# Substitutions in a minibinder against a YhcH/YjgK/YiaL family protein

Target, a YhcH/YjgK/YiaL family protein from Pseudomonadota: MILDTITNAHRYANLHPLFAKVFAYIQSTDLYGLTPGKHAIDGDDLFVIIEHVQGRSRESTQLECHRKYIDIQLVLDGVDEMGWKSLTDCQNPVDEYSPAYDVQLFNAMPTAWIATPANSFCIFFPEDAHTALVGTGSIHKAVFKIAVNPETRI

Starting binder: MSKEERRRLLQRLRRDFYLLRMFLIFEGPEMSEEEKRRAAEAFGEKLRPFGVTLEEFREIYEAAGGDRYRLNDLVDALIEELVRQQ

The two are predicted to dock like this:
Amino acid sequence: MILDTITNAHRYANLHPLFAKVFAYIQSTDLYGLTPGKHAIDGDDLFVIIEHVQGRSRESTQLECHRKYIDIQLVLDGVDEMGWKSLTDCQNPVDEYSPAYDVQLFNAMPTAWIATPANSFCIFFPEDAHTALVGTGSIHKAVFKIAVNPETRI
Amino acid sequence: MSKEERRRLLQRLRRDFYLLRMFLIFEGPEMSEEEKRRAAEAFGEKLRPFGVTLEEFREIYEAAGGDRYRLNDLVDALIEELVRQQ
Repeated sequence: MILDTITNAHRYANLHPLFAKVFAYIQSTDLYGLTPGKHAIDGDDLFVIIEHVQGRSRESTQLECHRKYIDIQLVLDGVDEMGWKSLTDCQNPVDEYSPAYDVQLFNAMPTAWIATPANSFCIFFPEDAHTALVGTGSIHKAVFKIAVNPETRI
Repeated sequence: MSKEERRRLLQRLRRDFYLLRMFLIFEGPEMSEEEKRRAAEAFGEKLRPFGVTLEEFREIYEAAGGDRYRLNDLVDALIEELVRQQ
């Protein structure tokens, strides 16, 4: 997993073919003005989910992992306490992986909890089990979904 | 039901709510309000083992007033209360 401020995003742009596009989109788009929900950026290869929710307790969380998409979770307002655990250390899945929603949930305790303030982001690769939305106030965030294996358009 | 069985069912309830949230985000724009209500009520029926009637869930759904963020907050609070009752 990666945690950094958006001013350092250039450090990670070469880790995936679409990361530079994500960071350019963040710089050029009024994310605060986007309606909640899904917004396509590059077909099914890249989209963003805008969330604006009340923070929850740590006890309300489950670890999740994704197989088809990498997450870049950018906090727009508030503080999002995110939990992390290596997927290799996750046991007791709640159920089988869901291909339809690209998710598997686990009843494991995070190894680390990381307070992520506004203008900071986490990158969670498929091997990074994670949870989020922990806090006492409202949380406004952008969750970018980046295809692990993007399709080439002609 | 045993304390362990209740704990496992609550963990599945949280997953099922997560899946309902994702379903409404991805499919909701193409659904009628009645279709969205039916999907939410299918989740609401899973609350019965915890002593929450479908009518009580409907009150929560109506209190959200069609606001997905509000629904998330209300259902998360309900599940958190069910966890505390263990």

All structures and outcomes here were computed, not measured, with each substitution judged by how a prediction model rated the interface.

## 1. R14V

R14V, in binder helix 1, was predicted to impair binding severely. In the starting design, which served as the first baseline, Arg14 hydrogen-bonded to the backbone of target Glu59 and lay against Ser60 and Gln62 in the same loop. The mutant could not be placed reliably on the target, perhaps because valine was too short to cover that loop.

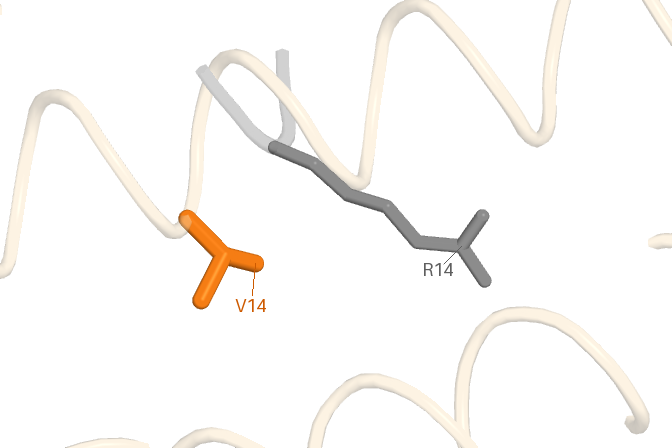
R14V, with the old binder laid onto the new pose, the old side chain gray and the new one orange; target residues, otherwise blue, are too distant to be drawn. These views use one predicted model apiece and draw its polar contacts as dashes; the description keeps to bonds found in a majority of the models.

## 2. R12A and R21Y

The helix 1 pair R12A and R21Y ranked far worse than the baseline. Binder Arg12 had only grazed target Val94, whereas Arg21 formed a salt bridge with target Glu51, despite sitting near the target's positive Arg56. The change at 21 seemed the likelier cause, but the substitutions were not separated and no dependable complex emerged.

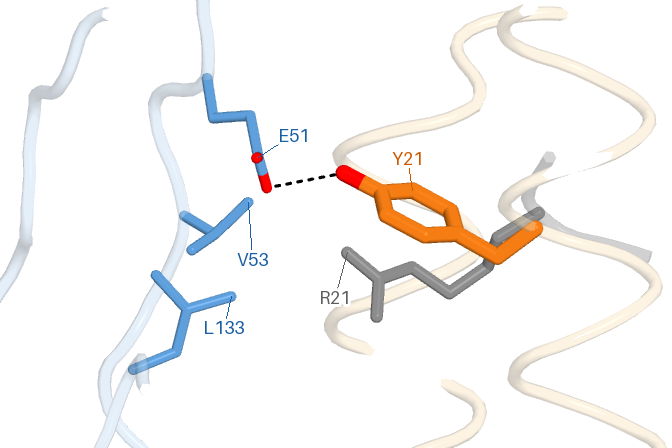
R21Y with target Glu51, Val53 and Leu133.

## 3. Y18E

With Y18E in helix 1, predicted affinity fell sharply. Binder Tyr18 had hydrogen-bonded to target Glu64 while resting against that residue, Val103 and Leu105. The mutant's placement was uncertain, but glutamate would plausibly both repel Glu64 and leave the hydrophobic pair uncovered.

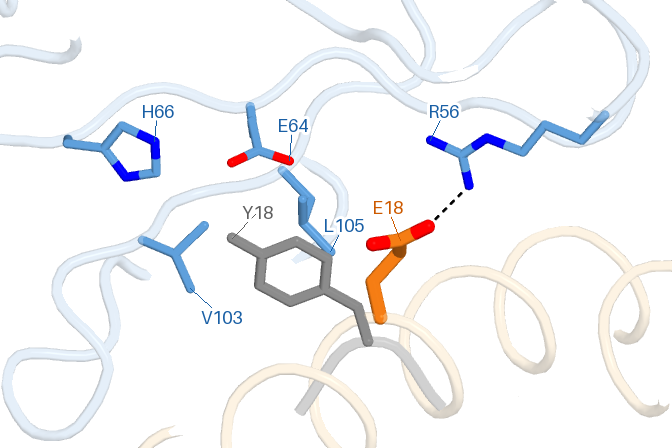
Y18E with target Arg56, Glu64, His66, Val103 and Leu105.

## 4. D73I

D73I, in helix 4, was predicted to be harmful. Binder Asp73 had leaned on target Gln54 and hydrogen-bonded to its backbone. An isoleucine side chain cannot make that bond, which may explain the loss, although the mutant gave no trustworthy structure to check.

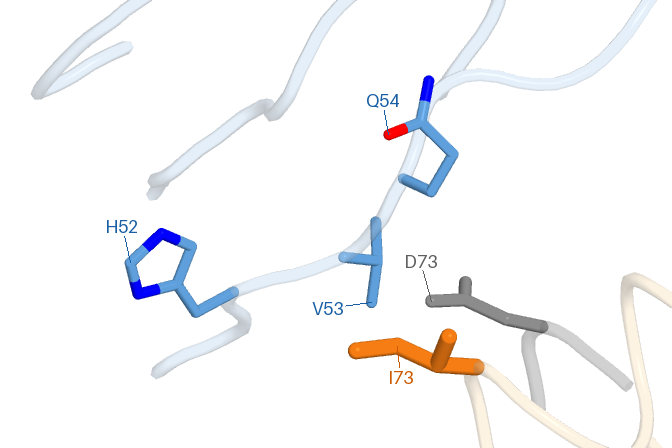
D73I with target His52, Val53 and Gln54.

## 5. R15F

A large drop in predicted affinity followed R15F in helix 1. Binder Arg15 had formed a salt bridge with target Asp95, contacted Val94 and Leu105, and made a backbone hydrogen bond to Gln62. No clear binding mode emerged for the mutant. Phenylalanine offers nonpolar surface but no charge, so the missing salt bridge was a reasonable suspect.

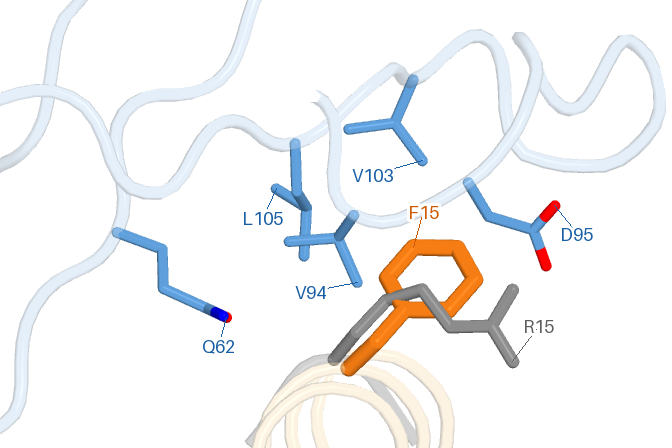
R15F with target Gln62, Val94, Asp95, Val103 and Leu105.

## 6. D73N

D73N was predicted to be harmless but no improvement, and the baseline kept its aspartate. Binder Asn73 preserved the hydrogen bond to the backbone of target Gln54 and also touched Val53. Elsewhere, binder Phe26 lost contact with target Ile49, and binder Tyr69 with target Glu51. Set beside D73I, this suggested that hydrogen bonding mattered more here than charge.

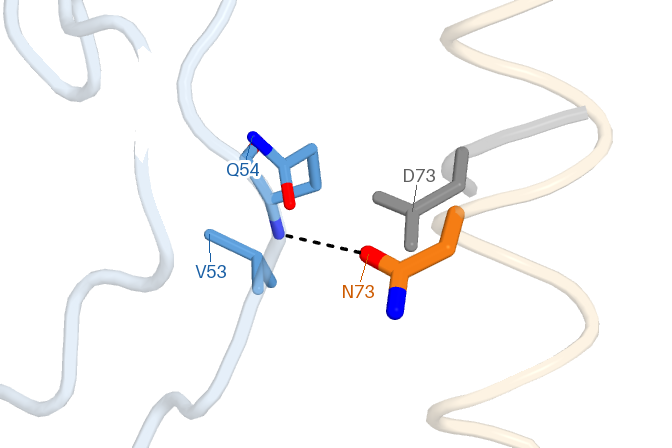
D73N with target Val53 and Gln54.

## 7. F23K

F23K, in helix 1, was predicted to improve binding and became the baseline. Binder Phe23 had rested on target Tyr101, which Lys23 hardly reached. Meanwhile binder Glu27 gained a hydrogen bond to Tyr101, and the salt bridge from binder Arg21 to target Glu51 disappeared. Removing the ring may have given the target tyrosine room to meet a polar partner.

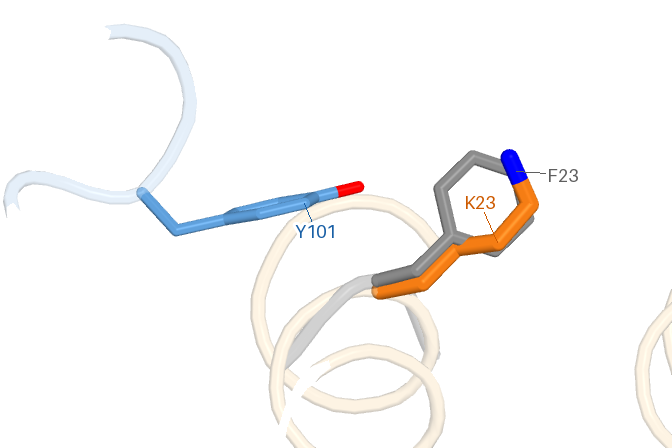
F23K with target Tyr101.

## 8. R14V

Repeated on the baseline carrying Lys23, R14V again ranked far worse. It removed the arginine that bonded to the backbone of target Glu59 and covered Ser60 and Gln62, and the binder's position was once more unresolved. The change further along helix 1 evidently did not compensate.

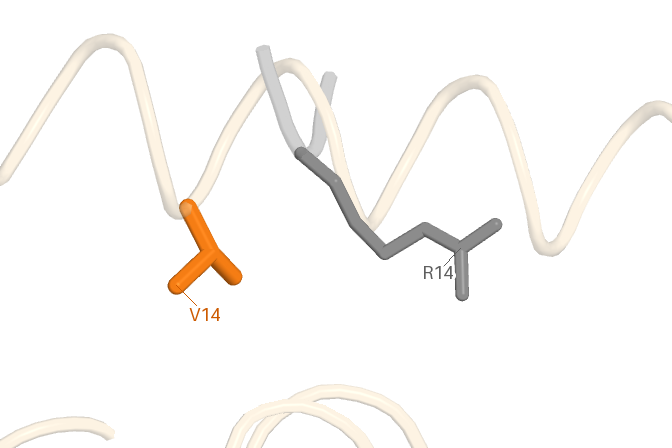
R14V, with the old binder laid onto the new pose and no target residue near enough to draw.

## 9. Y69E and E80D

Predicted affinity rose with Y69E and E80D, both in helix 4, and the pair was carried forward. Binder Tyr69 had contacted target Pro36, Glu51, His52 and Val53 and hydrogen-bonded to the backbones of Ile50 and His52. Glu69 kept only the packing against Pro36 and Val53, and sat near the like-charged Glu51. Binder Glu80 had bonded to target Ser57 and Ser60, while Asp80 held only Ser60.

These thinner contacts did not explain the gain. The salt bridge from binder Arg21 to target Glu51 returned and may have helped, but neither substitution could be credited alone.

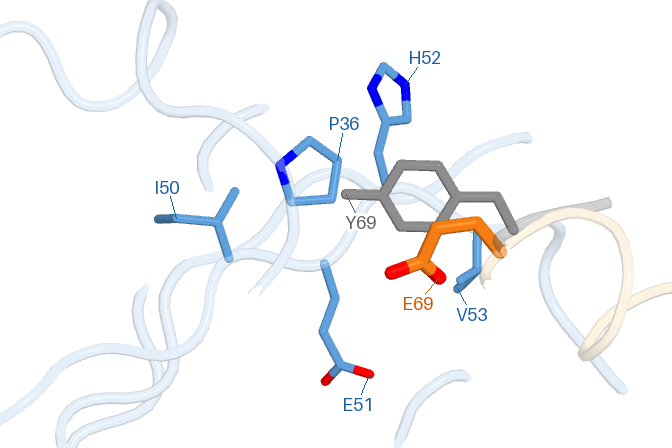
Y69E with target Pro36, Ile50, Glu51, His52 and Val53.

## 10. Y18F and D80I

Together, Y18F and D80I were predicted to be very harmful. Binder Phe18 still sat against target Glu64, Val103 and Leu105, and binder Ile80 against target Ser60, but the hydrogen bonds to Glu64 and Ser60 were gone. A new salt bridge from binder Arg84 to target Glu59 did not make up for it, nor did relief of the repulsion between binder Glu69 and target Glu51. At least one lost hydrogen bond probably mattered.

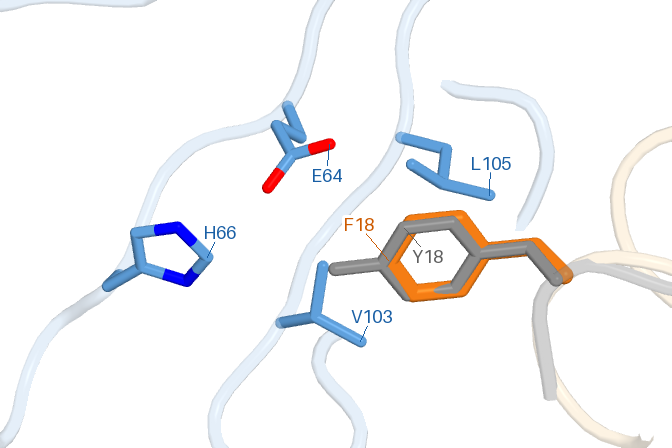
Y18F with target Glu64, His66, Val103 and Leu105.

## 11. L19F

The helix 1 mutant L19F ranked better and took over as the baseline. Binder Leu19 had only brushed target Tyr101 and Val103, whereas Phe19 settled against both and against Ser98. The larger ring apparently filled space that leucine had left open beside this loop. Binder Glu69 also picked up a contact with target Glu51.

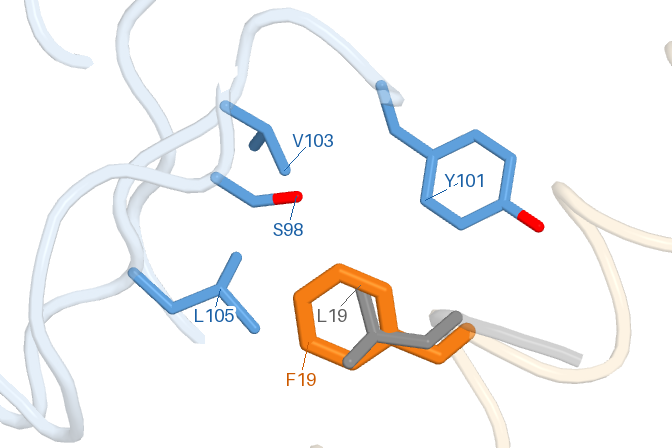
L19F with target Ser98, Tyr101, Val103 and Leu105.

## 12. F26Y and D73I

Combining F26Y in helix 1 with D73I was predicted to impair binding. Binder Tyr26 met the same target residues as Phe26: Lys38, Phe47, Ile49 and Tyr101. Binder Ile73 still touched target Gln54 but lost the backbone hydrogen bond and the Val53 contact. Binder Arg15, Phe19 and Glu69 also lost links to target Gln62, Val103 and Glu51, respectively. D73I had been unfavorable alone and could account for this, leaving the effect of F26Y unknown.

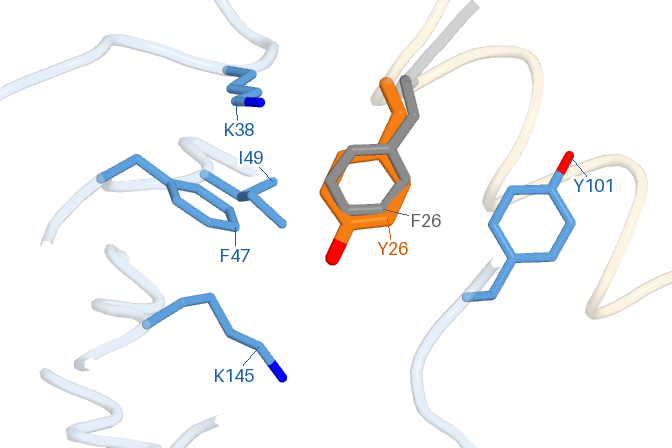
F26Y with target Lys38, Phe47, Ile49, Tyr101 and Lys145.

## 13. M22W and D80N

Predicted affinity fell steeply with M22W in helix 1 and D80N in helix 4. Binder Trp22 kept methionine's contact with target Tyr101 and reached Ile49, which binder Ile25 no longer touched. In this baseline, binder Asp80 bonded to target Ser60 and to both the side chain and backbone of Ser57; Asn80 retained only Ser60. Binder Arg15 also lost its bond to target Gln62, and binder Phe19 its contact with target Val103. Crowding by tryptophan, a looser hold on the serine loop, or both could have been responsible.

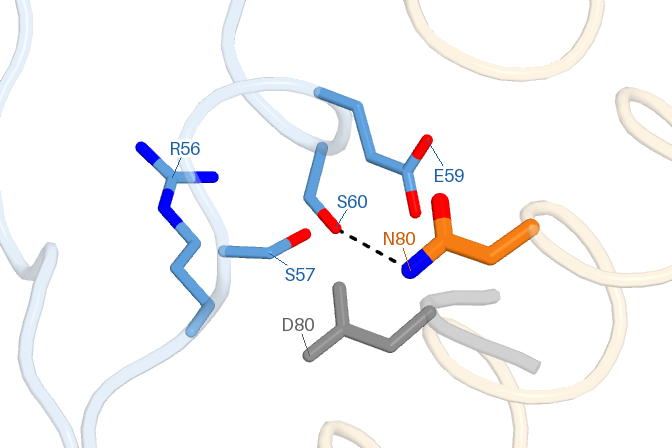
D80N with target Arg56, Ser57, Glu59 and Ser60.

## 14. R14I

R14I was predicted to be helpful and joined the baseline. Binder Ile14 gave up the hydrogen bond to target Glu59 but stayed against Ser60 and Gln62, while binder Glu69 lost its contact with target Glu51. Arginine's charge and hydrogen bond therefore looked dispensable. Isoleucine is one carbon larger than valine and somewhat better suited to a helix, which may explain their different fates.

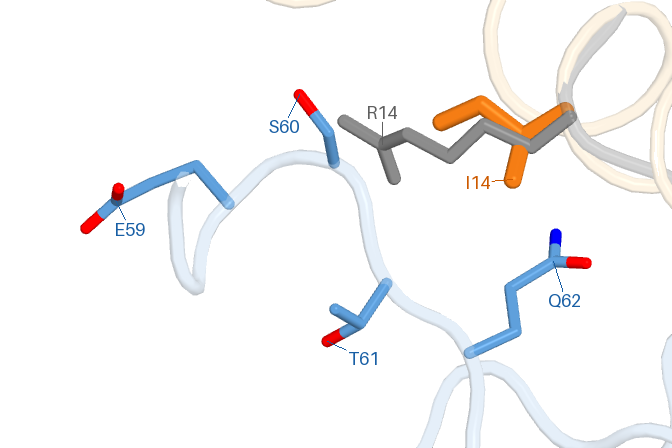
R14I with target Glu59, Ser60, Thr61 and Gln62.

## 15. R68E

R68E, in helix 4, left predicted affinity essentially unchanged and was not kept. Binder Arg68 had only skimmed target Pro36 and Gly37, and Glu68 made no consistent contact. Tolerance of a charge reversal suggested a position at the margin of the interface.

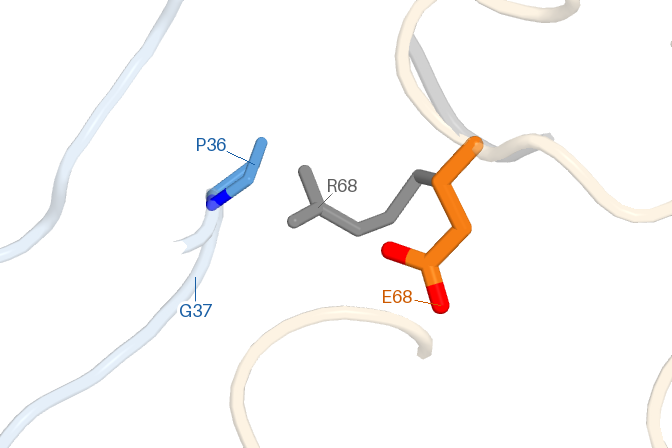
R68E with target Pro36 and Gly37.

## 16. N72F

The helix 4 substitution N72F ranked far worse. Binder Asn72 had made only glancing contact with target Val53, so lost contacts hardly explained the result. The mutant had no reliable placement; possibly the ring was too bulky for the space between helix and target.

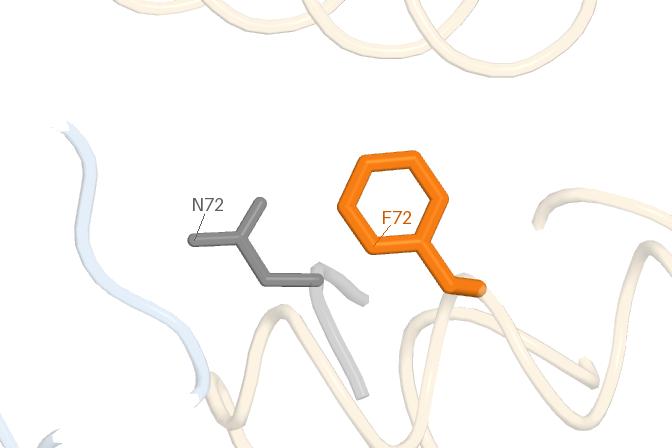
N72F, with the old binder laid onto the new pose and no target residue near enough to draw.

## 17. R68K

R68K was predicted to be neutral, so Arg68 stayed. Binder Lys68 found no steady partner in place of arginine's faint contact with target Pro36 and Gly37. As with glutamate, this implied that the target asked little of this position.

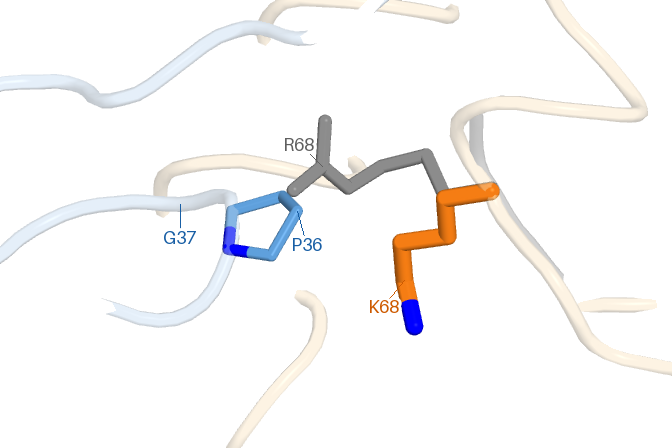
R68K with target Pro36 and Gly37.

## 18. I14N and V83H

I14N with V83H, near the end of helix 4, was predicted to impair binding greatly. Binder Asn14 still contacted target Gln62 but no longer Ser60, and binder His83 scarcely reached target Glu59, where Val83 had rested. Both substitutions reduced packing on the same loop, and their effects could not be separated.

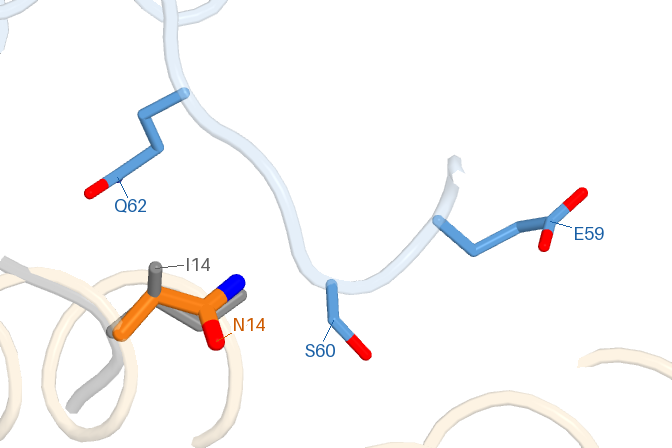
I14N with target Glu59, Ser60 and Gln62.

## 19. E27I

E27I, in helix 1, lowered predicted affinity by a wide margin. Binder Glu27 had supplied the hydrogen bond to target Tyr101 that appeared with F23K, and isoleucine cannot make it. This supported a role for that bond, though the mutant complex was too uncertain to inspect.

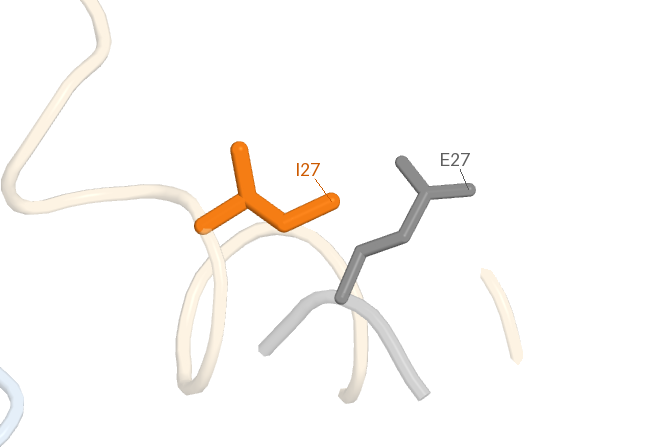
E27I, with the old binder laid onto the new pose and no target residue near enough to draw.

## The resulting design

The best design was mutant 14, which carried R14I, L19F, F23K, Y69E and E80D. It ranked far better than the start, and its interface was predicted with confidence.

Final binder: MSKEERRRLLQRLIRDFYFLRMKLIFEGPEMSEEEKRRAAEAFGEKLRPFGVTLEEFREIYEAAGGDRERLNDLVDALIDELVRQQ

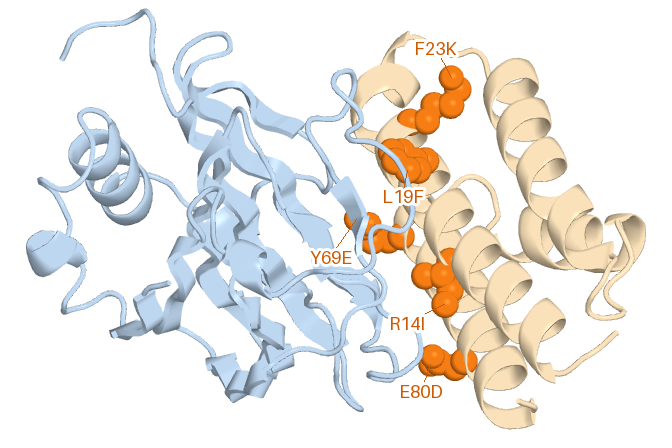
The whole final complex, with the target pale blue, the binder pale orange and the side chains that differ from the start as orange spheres.

## What this target wants from a binder

On binder helix 1, the predictions favored close packing backed by specific polar contacts. That meant isoleucine at 14 against target Ser60 and Gln62, arginine at 15 paired with target Asp95, and tyrosine at 18 bonding to target Glu64 while covering Val103 and Leu105. Around target Tyr101, they favored phenylalanine at 19, a hydrogen-bonding glutamate at 27, and lysine over phenylalanine at 23. Binder Met22, Ile25 and Phe26 completed the hydrophobic face over target Phe47, Ile49 and Tyr101, though none was tested alone.

On helix 4, they favored small polar side chains: aspartate or asparagine at 73 for the backbone of target Gln54, and aspartate at 80 for target Ser57 and Ser60. Binder Asp80 was only shown to help together with Glu69. Position 68 accepted either charge.

The predictions argued against valine at 14, phenylalanine at 15 or 72, glutamate at 18, and isoleucine at 27 or 73. They also disfavored the pairs R12A/R21Y, Y18F/D80I, M22W/D80N and I14N/V83H, without showing which member was responsible.